A minibinder against an Hpt domain-containing protein from Paracoccaceae

The target was an Hpt (histidine phosphotransfer) domain-containing protein from Paracoccaceae, possibly a single domain of a longer chain. Its site was a helical surface where leucines and other nonpolar residues lay among mostly acidic side chains. Structures and outcomes alike were computed, with each effect inferred by comparing modelled interfaces, and nothing was measured.

Target sequence: MSGMIAWSRVNELREEIGNEDFDEVVALLLREVEEVIGRLRDAPEIERMEADLHFVKGSALNLGFRSLAELCDLGERQCAAGAANEVRLEEIIGAYERSKTRFQSEMPRFLGS

Starting binder, 85 residues: MRKLTREEAREIVEEQVREAAAVILRSIAEDPGPYAGLDLEKAAEAIDETIEELVEVLLEDPENLERLRVLVRLQLVRKFKKIAQ

The two are predicted to dock like this:
Amino acid sequence: MSGMIAWSRVNELREEIGNEDFDEVVALLLREVEEVIGRLRDAPEIERMEADLHFVKGSALNLGFRSLAELCDLGERQCAAGAANEVRLEEIIGAYERSKTRFQSEMPRFLGS
Amino acid sequence: MRKLTREEAREIVEEQVREAAAVILRSIAEDPGPYAGLDLEKAAEAIDETIEELVEVLLEDPENLERLRVLVRLQLVRKFKKIAQ
């Protein structure tokens, strides 16, 4: 299994949701993550960062974005320890963009439909 | 996380359901799509139903917390579509 995306997790999600709703729910969640990532890119706020990273981490875990989830987990823990200035936002943003691109380009291959 | 009281489960579920509902309703207001004609009073009832249903899901197996964001959005999408039909 690739370390970037846990495709077994994506397949579990599709089985739970059903084909009809899968695309809509995934698109909704990705849009929400995209909005948070955009804020972290354009106007990061130290006081919001822990909550933002917590949301992105949870969403990444749900979507199987393993690499992103790991980076957000570290960042969230850094915020909780009073070290928000150590969070590597460029790495997190990059992992998100790579994961989204890979997910969207490869999804039909892994899901068979 | 291995043991949740009902009150703890409700706090978690309510926060996530209301967060997702706000996002979905804003999106519907901007571009209704299949949700055209959504009755807001019925949507509010569906939000409350979703909270109660997912509290039970989380109490049955706390590991459902790992997929709660998906379950919340799935239930809201399904209920809102049915209301708008």

The binder met the site mainly through helix 3, helped by helix 1 and a loop. Each mutant was made from the best design so far, called the parent, and compared with it. All replacements were in the binder.

The first mutant, p.Asn64Ser, altered a helix 3 residue with no lasting target contact. Predicted binding was unchanged. Serine stayed clear of the target too.

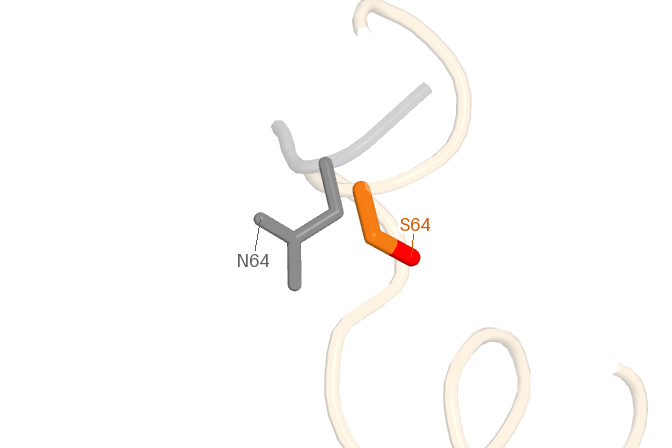
The p.Asn64Ser replacement, with the old side chain gray and the new one orange; target residues, blue in the close-ups, are too distant to appear here. Throughout, dashed lines are the polar contacts of just the one model drawn; the text counts only contacts that most of the models share.

In helix 1, p.Ile24Val shortened a side chain resting on target Leu28. This left predicted binding unchanged. Valine still reached Leu28, so the extra methylene group seemed dispensable.

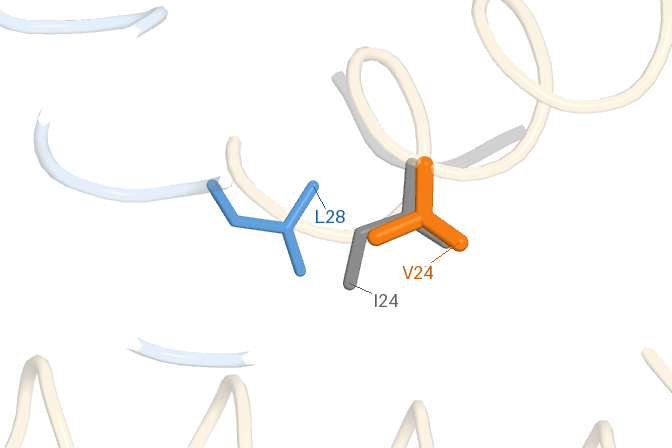
The p.Ile24Val replacement beside target Leu28.

Binder Arg67, in helix 3, formed a salt bridge with target Glu16 and underwent p.Arg67Ala. Predicted binding held steady. Alanine only grazed target Arg9, Leu13 and Asn62, while binder Arg69 gained a backbone hydrogen bond to Asn62, possibly offsetting the lost bridge.

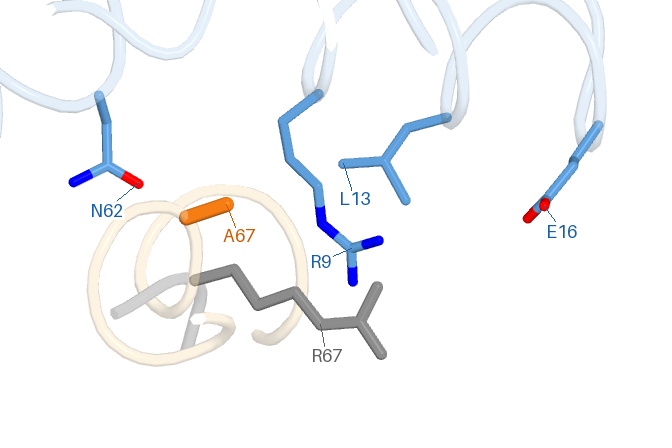
The p.Arg67Ala replacement with target Arg9, Leu13, Glu16 and Asn62.

With p.Arg67Ile, the same Glu16 partner became a branched hydrophobic residue. Again, predicted binding was unchanged. Isoleucine lay against target Arg9, and the Arg69 hydrogen bond reappeared. This parent apparently did not need a charge at position 67.

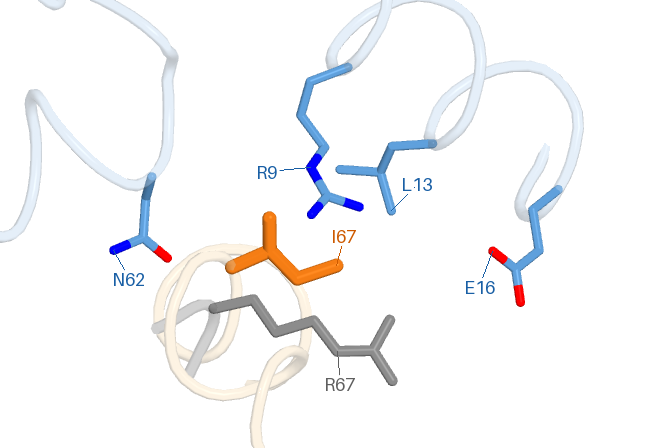
The p.Arg67Ile replacement with target Arg9, Leu13, Glu16 and Asn62.

Next, p.Leu74Tyr enlarged a helix 3 residue that sat against target Ile17, Asp21 and Val25. Predicted binding stayed level. The ring kept Ile17 and Asp21 but not Val25, and binder Arg78 lost its bonds to Asp21 and the Ile17 backbone. New contacts from binder Arg69 to target Gly58, Ser59 and Asn62 may have compensated.

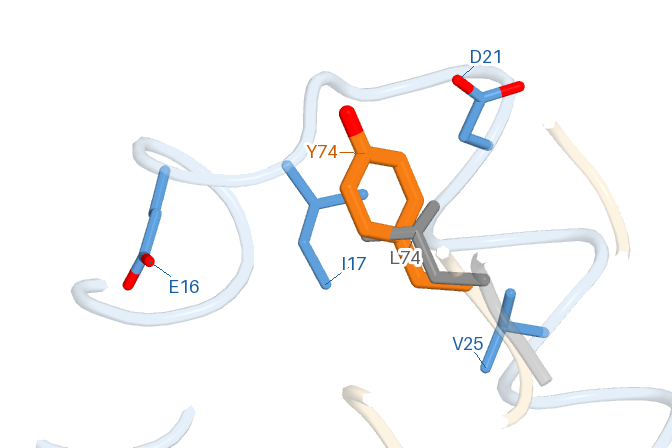
The p.Leu74Tyr replacement with target Glu16, Ile17, Asp21 and Val25.

A double mutant combined p.Glu19Leu, at a helix 1 residue brushing target Phe55, with p.Lys81Tyr, at a helix 3 residue that made salt bridges to target Asp21 and Glu24. Predicted binding was greatly reduced. The model could not place the binder reliably, so neither new contacts nor individual blame could be assigned.

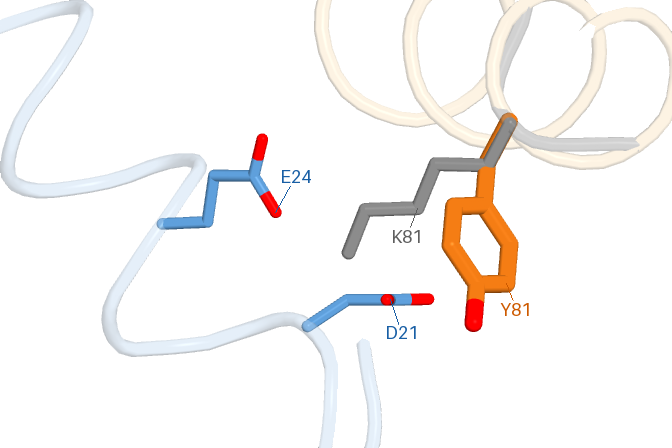
The p.Lys81Tyr replacement near target Asp21 and Glu24, with the mutant laid onto the parent's pose.

The pair p.Leu74Ser and p.Lys81Ser trimmed the leucine on target Ile17, Asp21 and Val25 and the lysine between Asp21 and Glu24. Predicted binding was unchanged. Ser74 only skimmed Ile17 and Val25, Ser81 had no stable partner, and binder Val23 picked up target Leu28. Losing the lysine's bridges therefore seemed insufficient to explain the previous result.

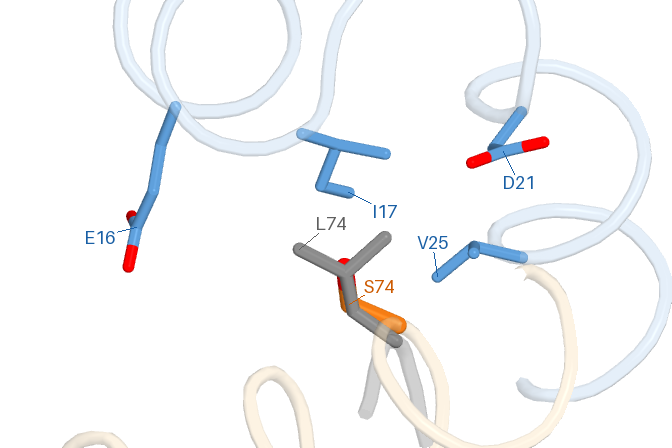
The p.Leu74Ser replacement with target Glu16, Ile17, Asp21 and Val25.

Another mutant joined p.Val23Thr, at a helix 1 residue touching target Glu32, with p.Leu71Lys, at a helix 3 residue lacking a regular contact. Predicted binding improved, and this became the parent. Thr23 lay against target Leu28, Arg31 and Glu32, and binder Glu30 gained a salt bridge to Arg31, although some like charges drew close and binder Lys81 lost Glu24. Lys71 still had no steady partner. Threonine may have suited the charged surroundings, and lysine the generally acidic site, but their effects were not separated.

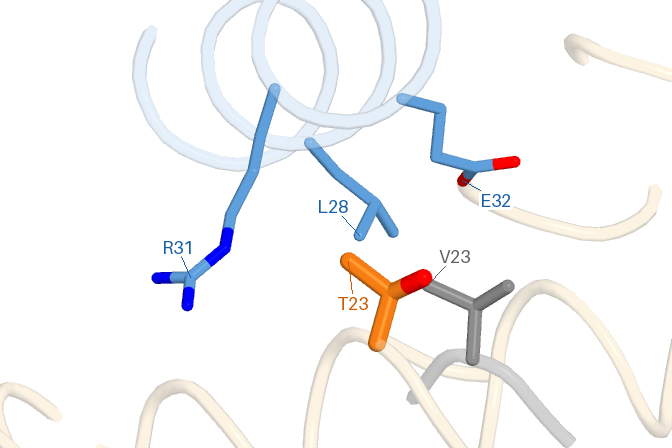
The p.Val23Thr replacement with target Leu28, Arg31 and Glu32.

Binder Arg73, in helix 3, lay across target Leu28 and Leu29 and formed a salt bridge with Glu32 before p.Arg73Tyr. The replacement improved predicted binding and was carried forward with Thr23 and Lys71. Tyrosine kept both leucines and hydrogen-bonded to Glu32, while binder Arg69 took up a salt bridge to Glu32 and Lys71 made one to target Glu16. A ring with a polar tip probably fitted well where nonpolar surface bordered an acid.

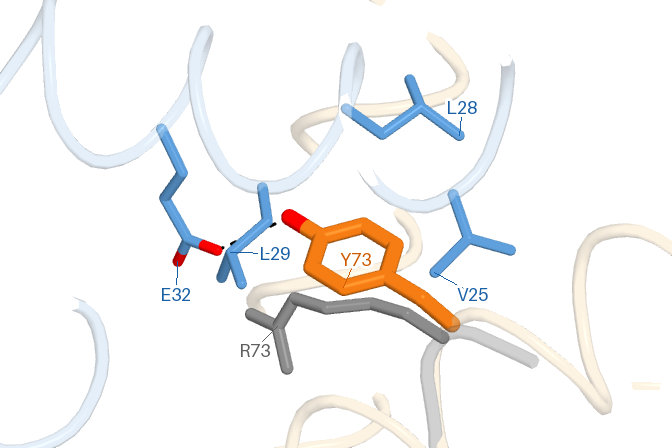
The p.Arg73Tyr replacement with target Val25, Leu28, Leu29 and Glu32.

In this new parent Thr23 touched target Arg31, and p.Thr23Ile made it nonpolar again. Predicted binding was unchanged. Isoleucine reached Arg31 and Glu32, though a few contacts elsewhere lapsed. The hydroxyl did not appear essential.

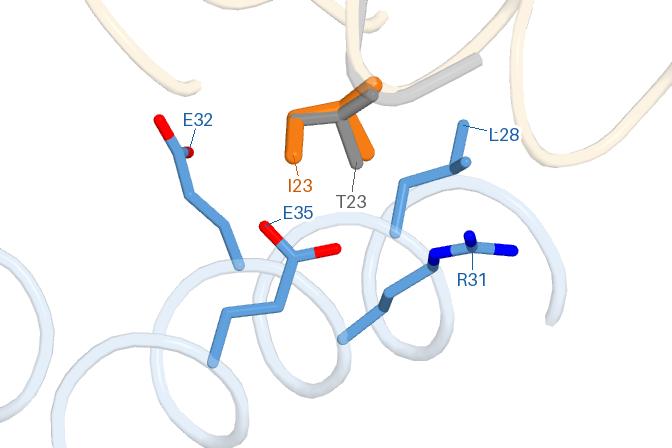
The p.Thr23Ile replacement with target Leu28, Arg31, Glu32 and Glu35.

One turn along helix 1, p.Ser27Val changed another residue resting on target Arg31. No real difference in predicted binding followed. Valine added target Leu28 as binder Thr23 lost Arg31, perhaps an even trade.

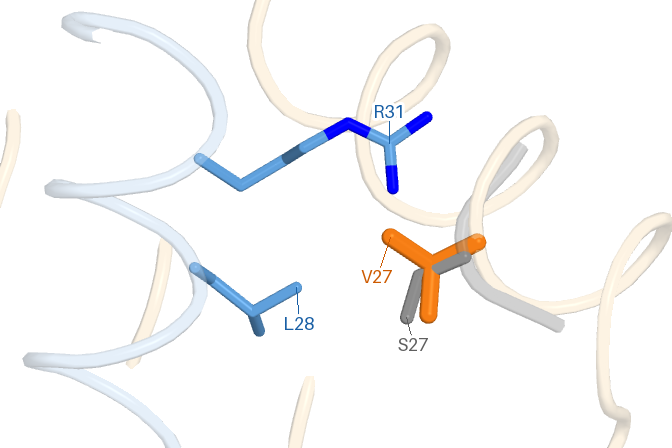
The p.Ser27Val replacement with target Leu28 and Arg31.

The replacements p.Arg67Trp and p.Lys81His came together. Arg67 now bridged to target Glu12 and Glu16, close to Arg9, and Lys81 again paired with Asp21 and Glu24. Predicted binding was sharply reduced. The binder shifted, bringing Trp67 onto target Lys57, Gly58 and Leu61 and taking binder Ile24 off Leu28, while His81 stayed by its acids and hydrogen-bonded to Asp21. The bulky indole may have driven the move, but it was not tested alone.

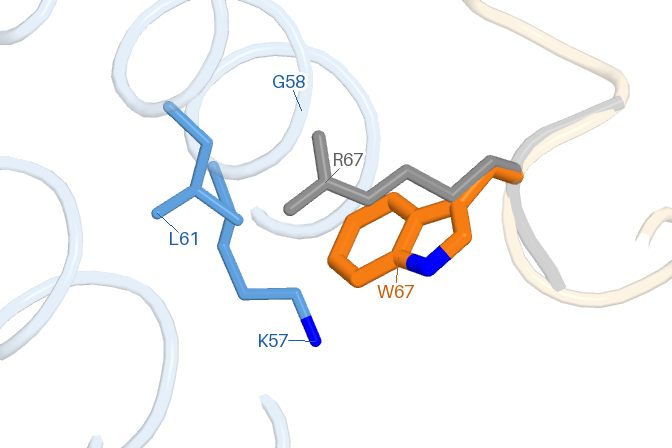
The p.Arg67Trp replacement with target Lys57, Gly58 and Leu61, the parent being laid onto the new pose.

Then p.Ile24Val, at the contact with target Leu28, was paired with p.Tyr73Trp, at the ring on Leu28 and Leu29 that hydrogen-bonded to Glu32. Predicted binding was much reduced. Val24 retained Leu28, and Trp73 covered target Val25, Leu28, Leu29 and Glu32, but without the hydrogen bond. Binder Leu74 lost Val25 and Glu66 lost its backbone bond to target Asn62. Since Val24 had been harmless in the starting design, the larger ring without a hydroxyl was the likelier cause.

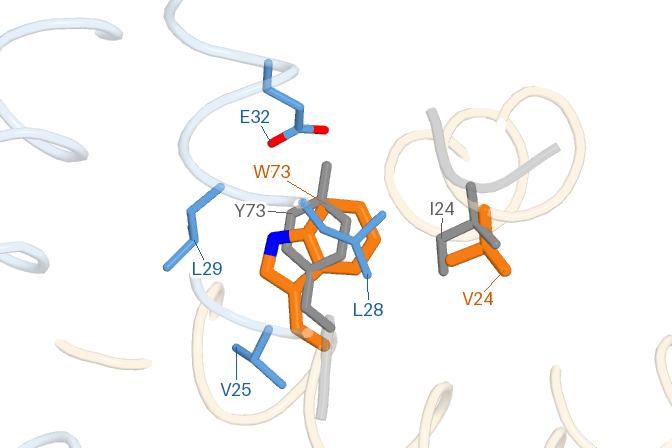
The p.Tyr73Trp and p.Ile24Val replacements with target Val25, Leu28, Leu29 and Euler-free Glu32.

In the loop, p.Tyr35Leu replaced a ring that leaned on and hydrogen-bonded to target Glu24, while p.Arg67Leu removed the partner of Glu12 and Glu16. Predicted binding was reduced. Leu35 made no lasting contact, Leu67 only brushed target Arg9, Glu16 and Asn62, and binder Val77 left Glu24. Earlier tolerance at position 67 pointed toward the loss of Tyr35, though the arginine may have mattered more in this parent.

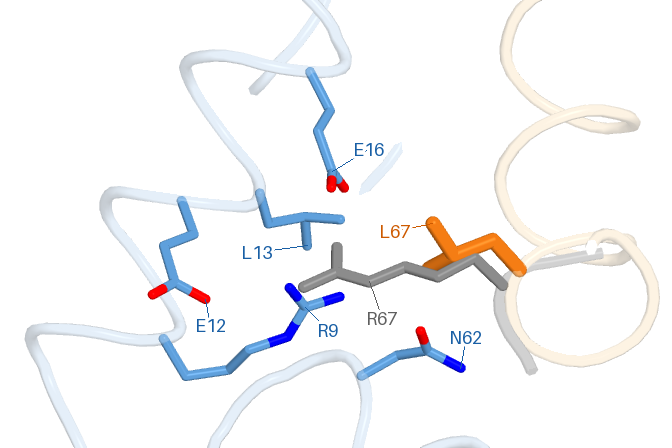
The p.Arg67Leu replacement with target Arg9, Glu12, Leu13, Glu16 and Asn62.

Two helix 1 neighbours changed in p.Arg26Lys and p.Ser27Gly. The arginine had bridged to target Glu35 near Arg31, which the serine touched. Predicted binding remained unchanged. Lysine preserved the charge and the bridge, and glycine hardly reached Arg31, suggesting that the serine contributed little.

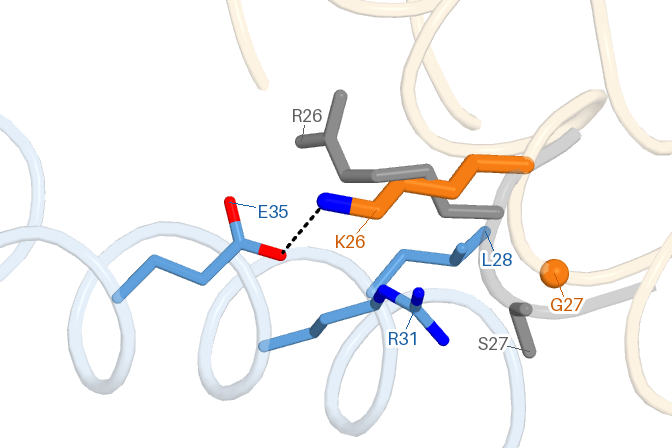
The p.Arg26Lys and p.Ser27Gly replacements with target Leu28, Arg31 and Glu35.

With p.Ser27Lys, a positive residue replaced the serine beside target Arg31. Predicted binding was unchanged here too. Lysine lay along target Leu28 and Arg31, and its flexibility may have kept the like charges apart.

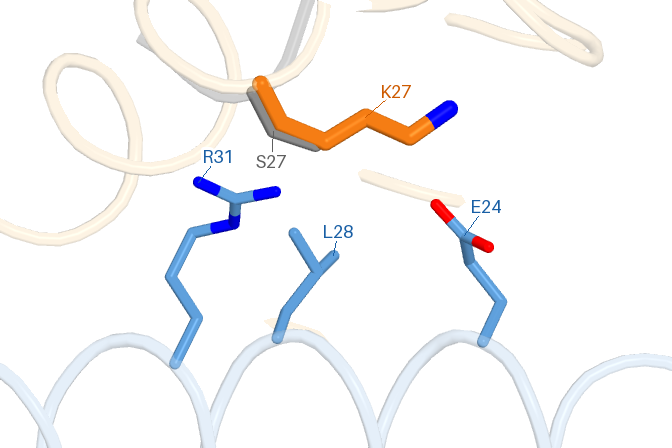
The p.Ser27Lys replacement with target Glu24, Leu28 and Arg31.

The same Arg31 contact was altered by p.Ser27Leu, together with p.Val70Leu at a helix 3 residue nestled against target Leu13, Ile17 and Asn62. Predicted binding was greatly reduced. Leu27 kept Arg31, but Leu70 lost Ile17, and binder Glu66 lost its backbone bond to Asn62. Position 27 had accepted varied side chains, so a poor fit of leucine at 70 was the more plausible, though unisolated, explanation.

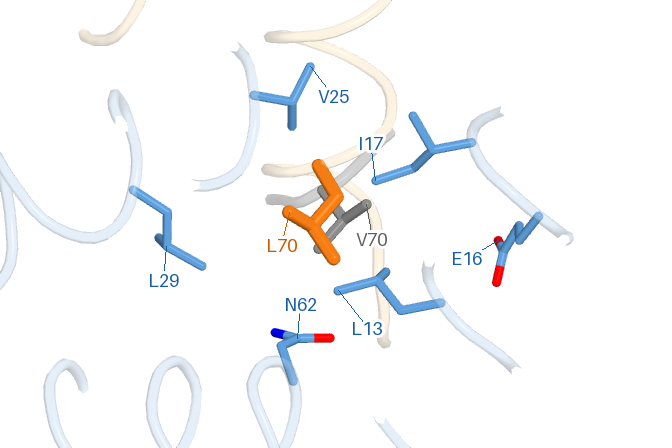
The p.Val70Leu replacement with target Leu13, Glu16, Ile17, Val25, Leu29 and Asn62.

The best design overall carried p.Val23Thr, p.Leu71Lys and p.Arg73Tyr. Its predicted binding was greatly improved over the start, and its interface was modelled with confidence.

Final binder: MRKLTREEAREIVEEQVREAAATILRSIAEDPGPYAGLDLEKAAEAIDETIEELVEVLLEDPENLERLRVKVYLQLVRKFKKIAQ

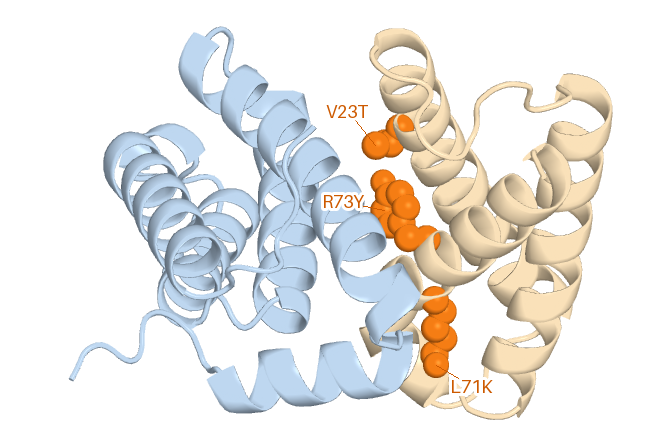
The final complex, with the target pale blue, the binder pale orange and the side chains that differ from the start as orange spheres.

The predictions favored an interface centred on binder helix 3, with tyrosine at 73 covering target Leu28 and Leu29 and bonding to Glu32, and probably a compact valine at 70 against Leu13, Ile17 and Asn62. Around these, binder Arg67, Arg69, Lys71, Arg78 and Lys81 met the target's acids, though not every bridge was needed. Thr23 and Lys71 were favored as a pair, and loop Tyr35 seemed worth keeping for target Glu24. Binder positions 23, 24, 27, 64 and 74 tolerated the alternatives tried singly. The predictions argued for caution with added bulk along helix 3, namely tryptophan at 67 or 73, leucine at 70 and an aromatic ring at 81, although each was seen only alongside a second replacement.